Biochemist: The target is a putative signaling protein from unclassified Clostridia, possibly just one domain: MGLLSNLERGLENYIEGIFKNRAKASKKKRSPKKESDFQIPKLVVIAGPHRGETFFLKEGETFIGRIEGAPQEHYIILKDNSVSRRHAKVQFSGGKVSIHDLGSTNGVYINGHRIKSKILEPKDIISLGRTVLIFEVE

The starting design is a 69-residue minibinder: SDRDRFYRRLRELLRQMDEDEGVLFARLVMRFRAENPGISYREWNEILAEIAARLPEVRAALRRLIAAQ

Where does it sit?

Structural biologist: Nothing here is measured in a lab; structures and outcomes alike are computed predictions. Binder helix 1 lies against target strands carrying I46, K123, I125, I134 and E136. Helix 2 reaches the target loops around P49, G112 and R130, while helix 3 meets the target helix bearing I18, F19 and R22. Each binder mutant is compared with the baseline, the best design so far.

Biochemist: Which way is F32I predicted to shift affinity?

Structural biologist: Neither way; it is likely about unchanged, so the baseline stays. Phenylalanine and isoleucine at this helix 2 position both rest against target F19, suggesting that the contact needs no aromatic ring.

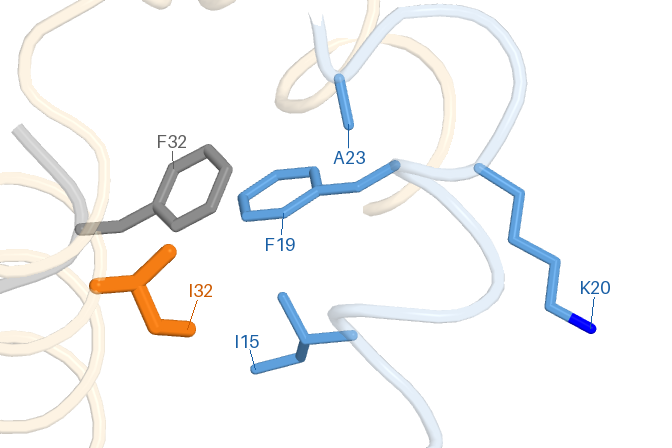
F32I, with the old side chain gray, the new one orange, and target I15, F19, K20 and A23 blue. Dashes in these pictures mark polar contacts in a single prediction; the text counts only contacts that most of the models share.

Biochemist: Would I47A with E50L be expected to bind better or worse?

Structural biologist: About the same, so neither is kept. In helix 3, I47 touches target F19 and R22, whereas alanine touches I18 and F19. Leucine retains E50's contact with target I18 but loses its salt bridge to R22. New contacts, from binder I39 to target F19 and binder E43 to target R22, may compensate.

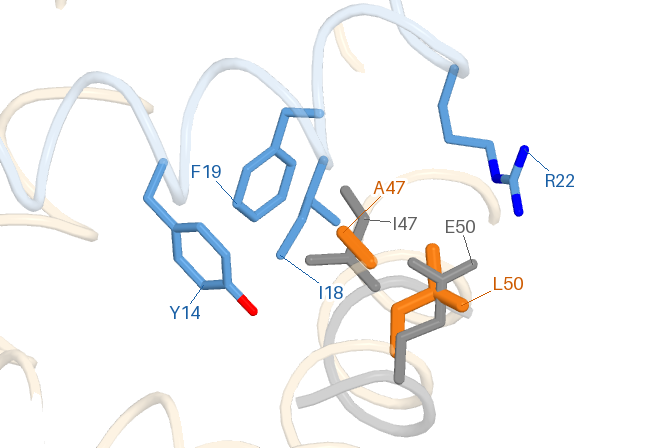
I47A and E50L beside target Y14, I18, F19 and R22.

Biochemist: What's the verdict on R3E?

Structural biologist: Favourable: predicted binding improves, making this the baseline. In helix 1, R3 lies against target K123 and hydrogen-bonds to the P122 backbone. Glutamate only grazes target S31 and K123, so the benefit may come from replacing a positive charge near that lysine with a negative one.

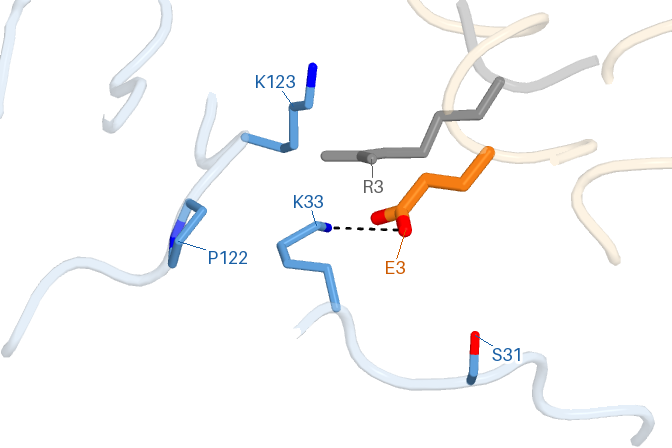
R3E with target S31, K33, P122 and K123.

Biochemist: On this baseline, is F32I predicted to bind less or more avidly?

Structural biologist: About equally, so F32 stays. The side chain trades target E16 and F19 for I15 as the pose shifts. Salt bridges to target E12 and R22 disappear while contacts with N111 and L11 form, perhaps balancing out.

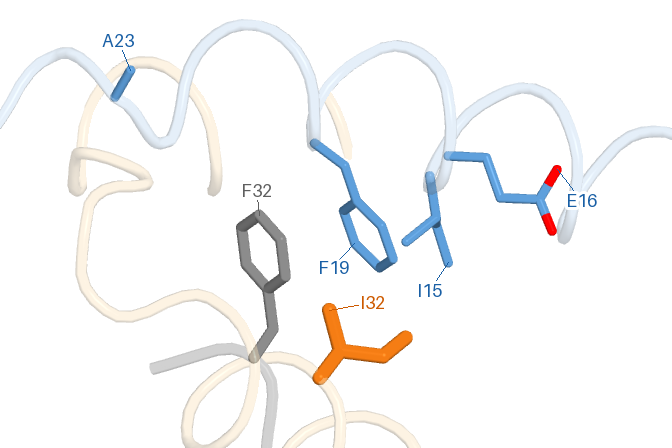
F32I with target I15, E16, F19 and A23.

Biochemist: Is modelled binding worse or better with E19I?

Structural biologist: Far worse. Binder E19, in helix 2, sits against target G48 and P49 and forms a salt bridge with R130. Isoleucine preserves the packing but cannot pair with arginine, which points to the charge as important.

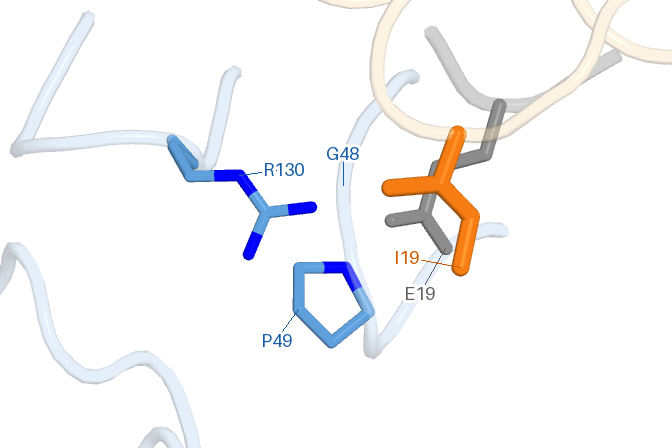
E19I beside target G48, P49 and R130.

Biochemist: Compare the G22L, R31V mutant with the baseline: which is predicted to bind more tightly?

Structural biologist: The baseline, by far. In helix 2, G22 skims target A47 and R31 pairs with target E12. The mutant cannot be placed reliably. Crowding by leucine or loss of the salt bridge could be responsible.

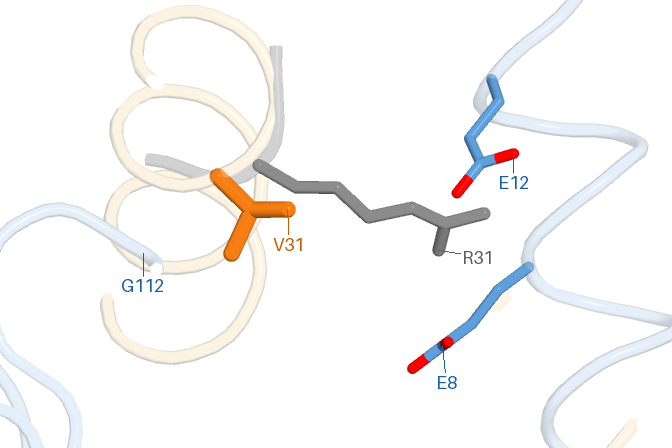
R31V laid onto the earlier design's pose, with target E8, E12 and G112.

Biochemist: In which direction should F32Y with E43L move affinity?

Structural biologist: Sharply downward, by prediction. Binder F32 contacts target E16 and F19, and E43 in helix 3 brushes target K24 and A25. Neither replacement holds a consistent contact, and I cannot separate the added hydroxyl from the lost charge.

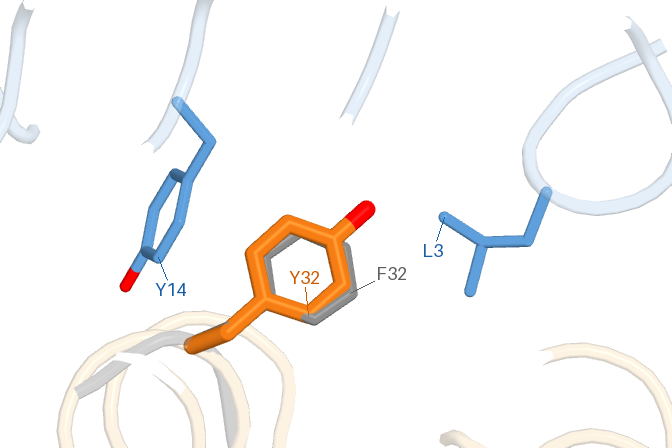
F32Y, with the old binder laid onto the new pose, and target L3 and Y14.

Biochemist: Would L14V with V23I be predicted to bind better or worse?

Structural biologist: Much worse. L14 in helix 1 rests on target I46, its backbone hydrogen-bonding to R51, while V23 in helix 2 leans on target R130. The mutant has no dependable pose. Both mutations preserve hydrophobicity, so shape may matter at one or both positions.

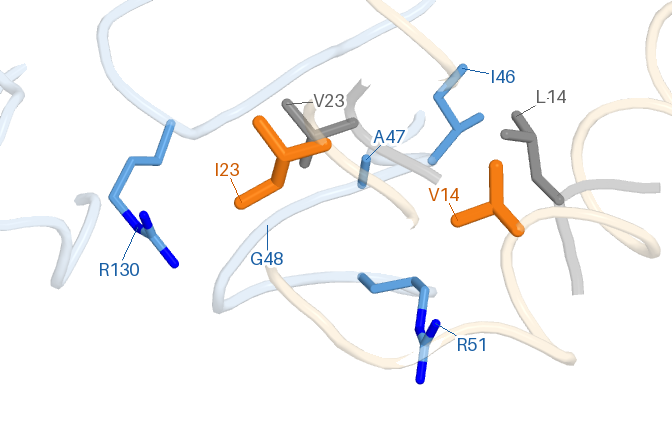
L14V and V23I with target I46, A47, G48, R51 and R130.

Biochemist: And the verdict on R27H?

Structural biologist: Favourable, with stronger predicted binding, and it becomes the baseline. R27 in helix 2 hardly reaches target G129. Histidine hydrogen-bonds to that residue's backbone and to target S127, while binder M30 gains contacts with target N111 and G112. The compact polar ring may fit this surface better.

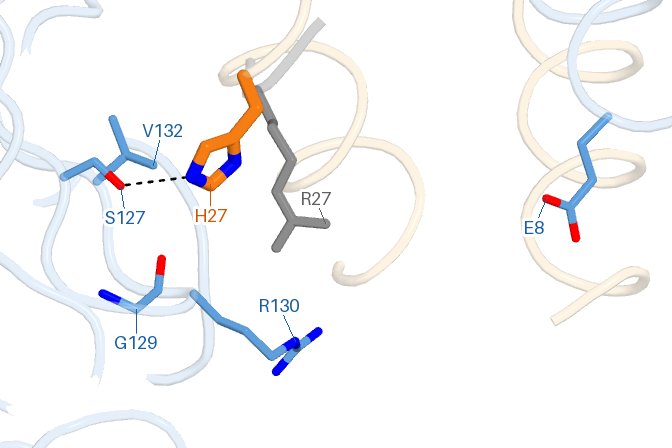
R27H with target S127, G129, R130 and V132.

Biochemist: Is the L10K, R11K mutant expected to bind less or more avidly?

Structural biologist: Far less avidly, and its modelled placement is uncertain. In helix 1, L10 lightly touches target I46 and I125, while R11 lies on I46 and pairs with E136. A charge near hydrophobic residues could be costly, as could losing arginine's reach.

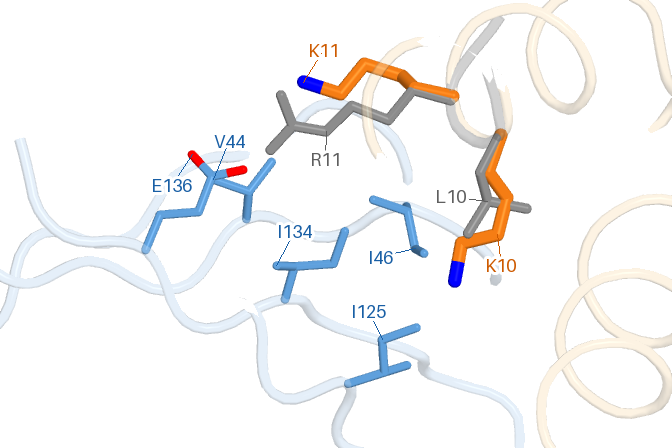
L10K and R11K laid onto the earlier design's pose, with target I46, I125 and E136.

Biochemist: Is predicted binding worse or better with E19Q?

Structural biologist: Much worse. Glutamine keeps contact with target G48 but loses P49 and the R130 salt bridge. It is nearly glutamate's size, so together with E19I this argues that the negative charge matters.

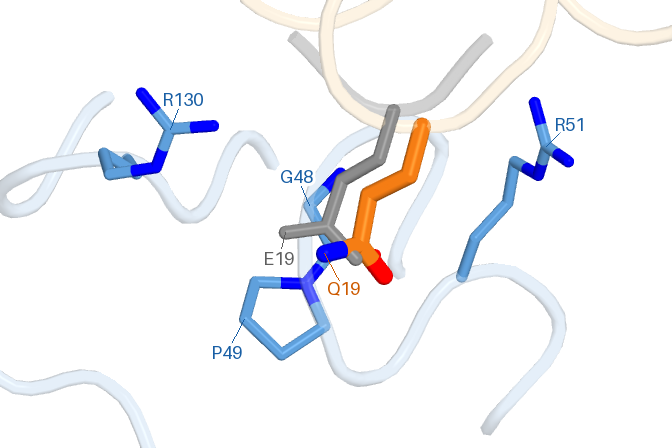
E19Q with target G48, P49, R51 and R130.

Biochemist: Which is modelled to bind more tightly, D4S with Q69I or the baseline?

Structural biologist: The baseline, by a wide margin. D4 in helix 1 forms a salt bridge with target K123, and the binder's terminal Q69 grazes target E8. Neither replacement keeps a stable contact, and the pose shifts. Losing that bridge is a plausible cause, though it is not isolated.

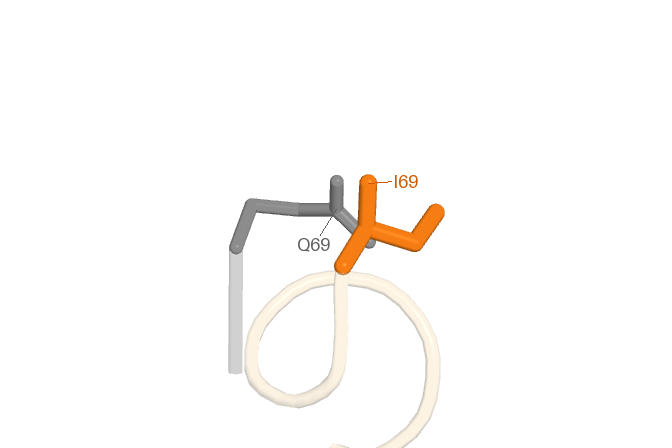
Q69I, with the old binder laid onto the new pose and no target residue near enough to draw.

Biochemist: Which way do A34V and P37G together move predicted affinity?

Structural biologist: Steeply downward. Alanine and valine in helix 2 both touch target G112 and H113, and binder loop position 37 has no lasting contact either way. The contacts don't explain the drop.

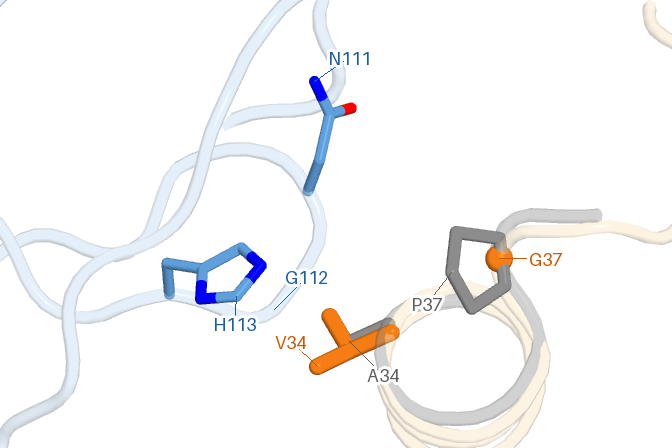
A34V and P37G, with the old binder laid onto the new pose, beside target N111, G112 and H113.

Biochemist: Would E46D be expected to bind better or worse than the baseline?

Structural biologist: About the same, and it isn't kept. E46 in helix 3 forms a salt bridge with target R22, which the shorter aspartate scarcely reaches. Binder R54 gains contact with target Y14. This bridge appears dispensable.

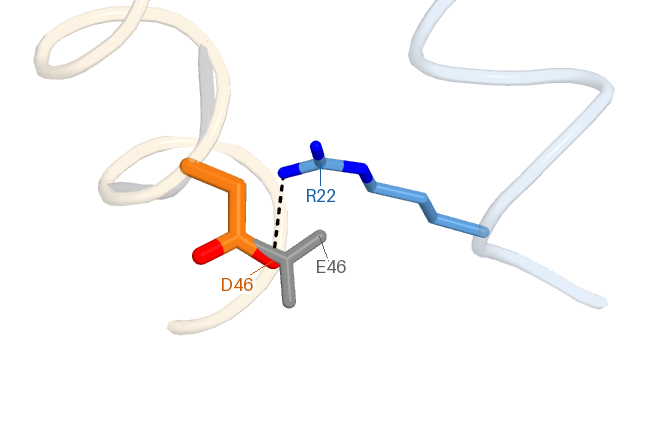
E46D, with the old binder laid onto the new pose, beside target R22.

Biochemist: What's the verdict on A34V alone?

Structural biologist: Unfavourable: predicted binding weakens, though less severely than with P37G added. Valine still meets target G112 and H113, but binder M30 loses contact with G112 and S127. The branched side chain may keep helix 2 from settling closely.

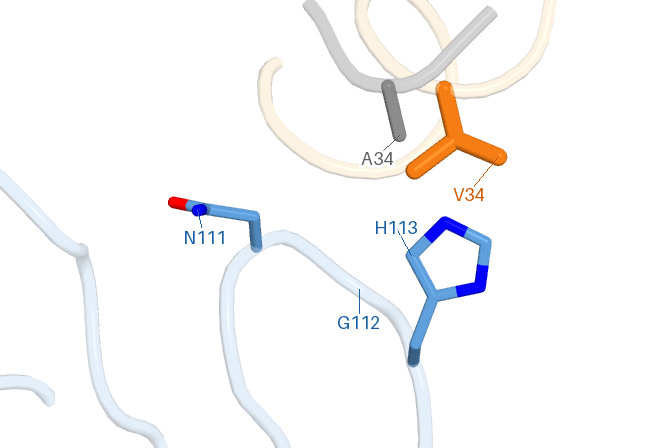
A34V with target N111, G112 and H113.

Biochemist: Is L14M predicted to bind less or more avidly?

Structural biologist: Far less. Methionine retains the contact with target I46 and the backbone bond to R51, and adds A47. Elsewhere, binder I39 and L65 lose target A23 and E8, respectively. The local contacts don't explain such a loss, though leucine's shape may fit better.

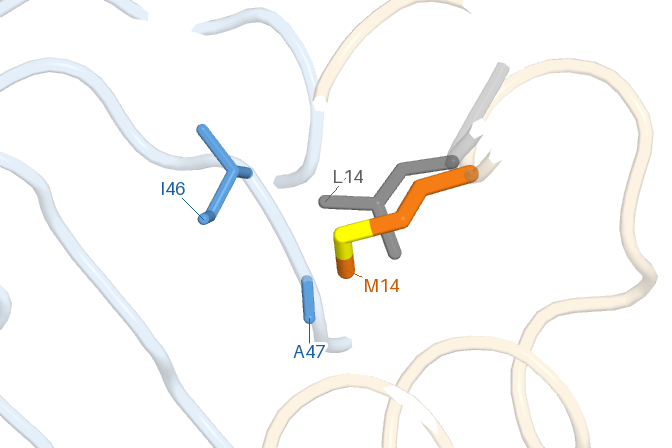
L14M beside target I46 and A47.

Biochemist: Is computed binding worse or better with M30Q and F32V?

Structural biologist: Better, and both join the baseline. M30 touches target Y109, N111, G112, I125 and S127, whereas glutamine keeps only I125. Valine gives up F32's contacts with target E16 and F19. Binder H27 also loses its bond to target S127, and binder E50 its bridge to R22. These losses don't explain the gain, and neither mutation can take sole credit.

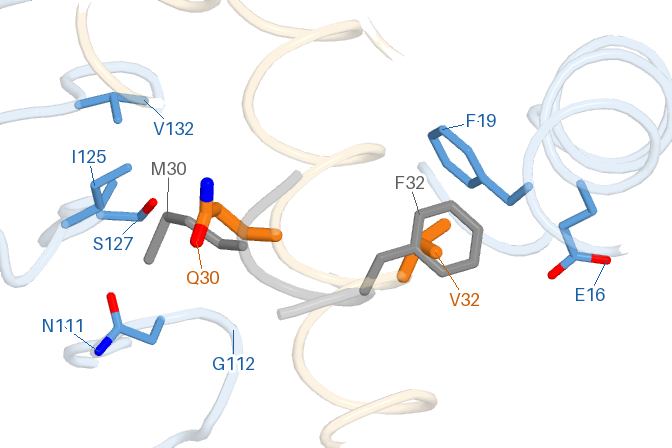
M30Q and F32V with target E16, F19, N111, G112, I125 and S127.

Biochemist: Compare H27Q plus R54A with the baseline: which is expected to bind more tightly?

Structural biologist: The baseline. Binder H27 hydrogen-bonds to the target G129 backbone, whereas glutamine merely brushes that residue. R54 in helix 3 has no consistent contact, and alanine just grazes target Y14. The lost bond is a plausible cause, but the mutations come together.

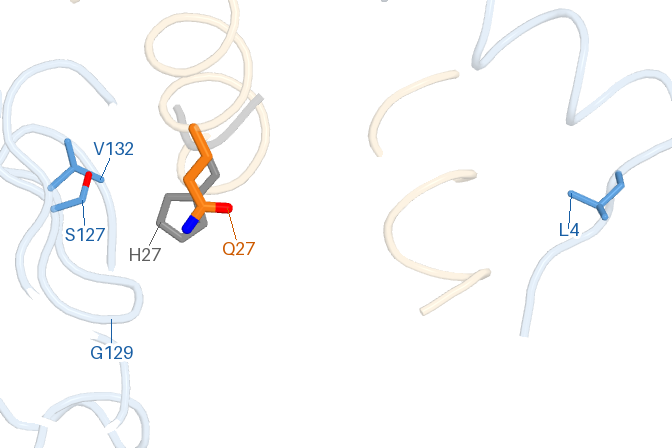
H27Q with target L4, S127, G129 and V132.

Biochemist: Which design is best overall?

Structural biologist: The one carrying R3E, R27H, M30Q and F32V. Its interface is modelled confidently, and its predicted binding is far better than the starting design's: SDEDRFYRRLRELLRQMDEDEGVLFAHLVQRVRAENPGISYREWNEILAEIAARLPEVRAALRRLIAAQ

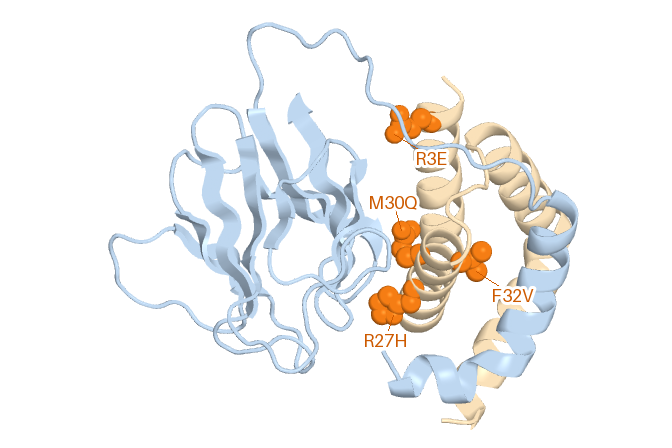
The final complex, with the target pale blue, the binder pale orange and side chains that differ from the start as orange spheres.

Biochemist: So what does this target want from a binder?

Structural biologist: The predictions favour acidic side chains facing its basic residues. The clearest case is binder E19 at target R130, where binder D20 also pairs. Near target K123, they prefer glutamate to arginine at binder position 3, alongside D4. Across the target's hydrophobic strand surface, binder Y7, R11 and L14 supply the packing, with R11 also pairing with target E136.

Along binder helix 2, they favour histidine at 27, bonded to the target G129 backbone, a small alanine at 34, and Q30 with V32 as a pair. Salt bridges from helix 3 to target R22 look more negotiable.

In the binder, the predictions argue against neutralizing E19, replacing L14 with methionine or enlarging A34 to valine. Less certainly, because those mutations come in pairs, they also discourage bulk at 22, lysines at 10 and 11, and removing the charge at 4.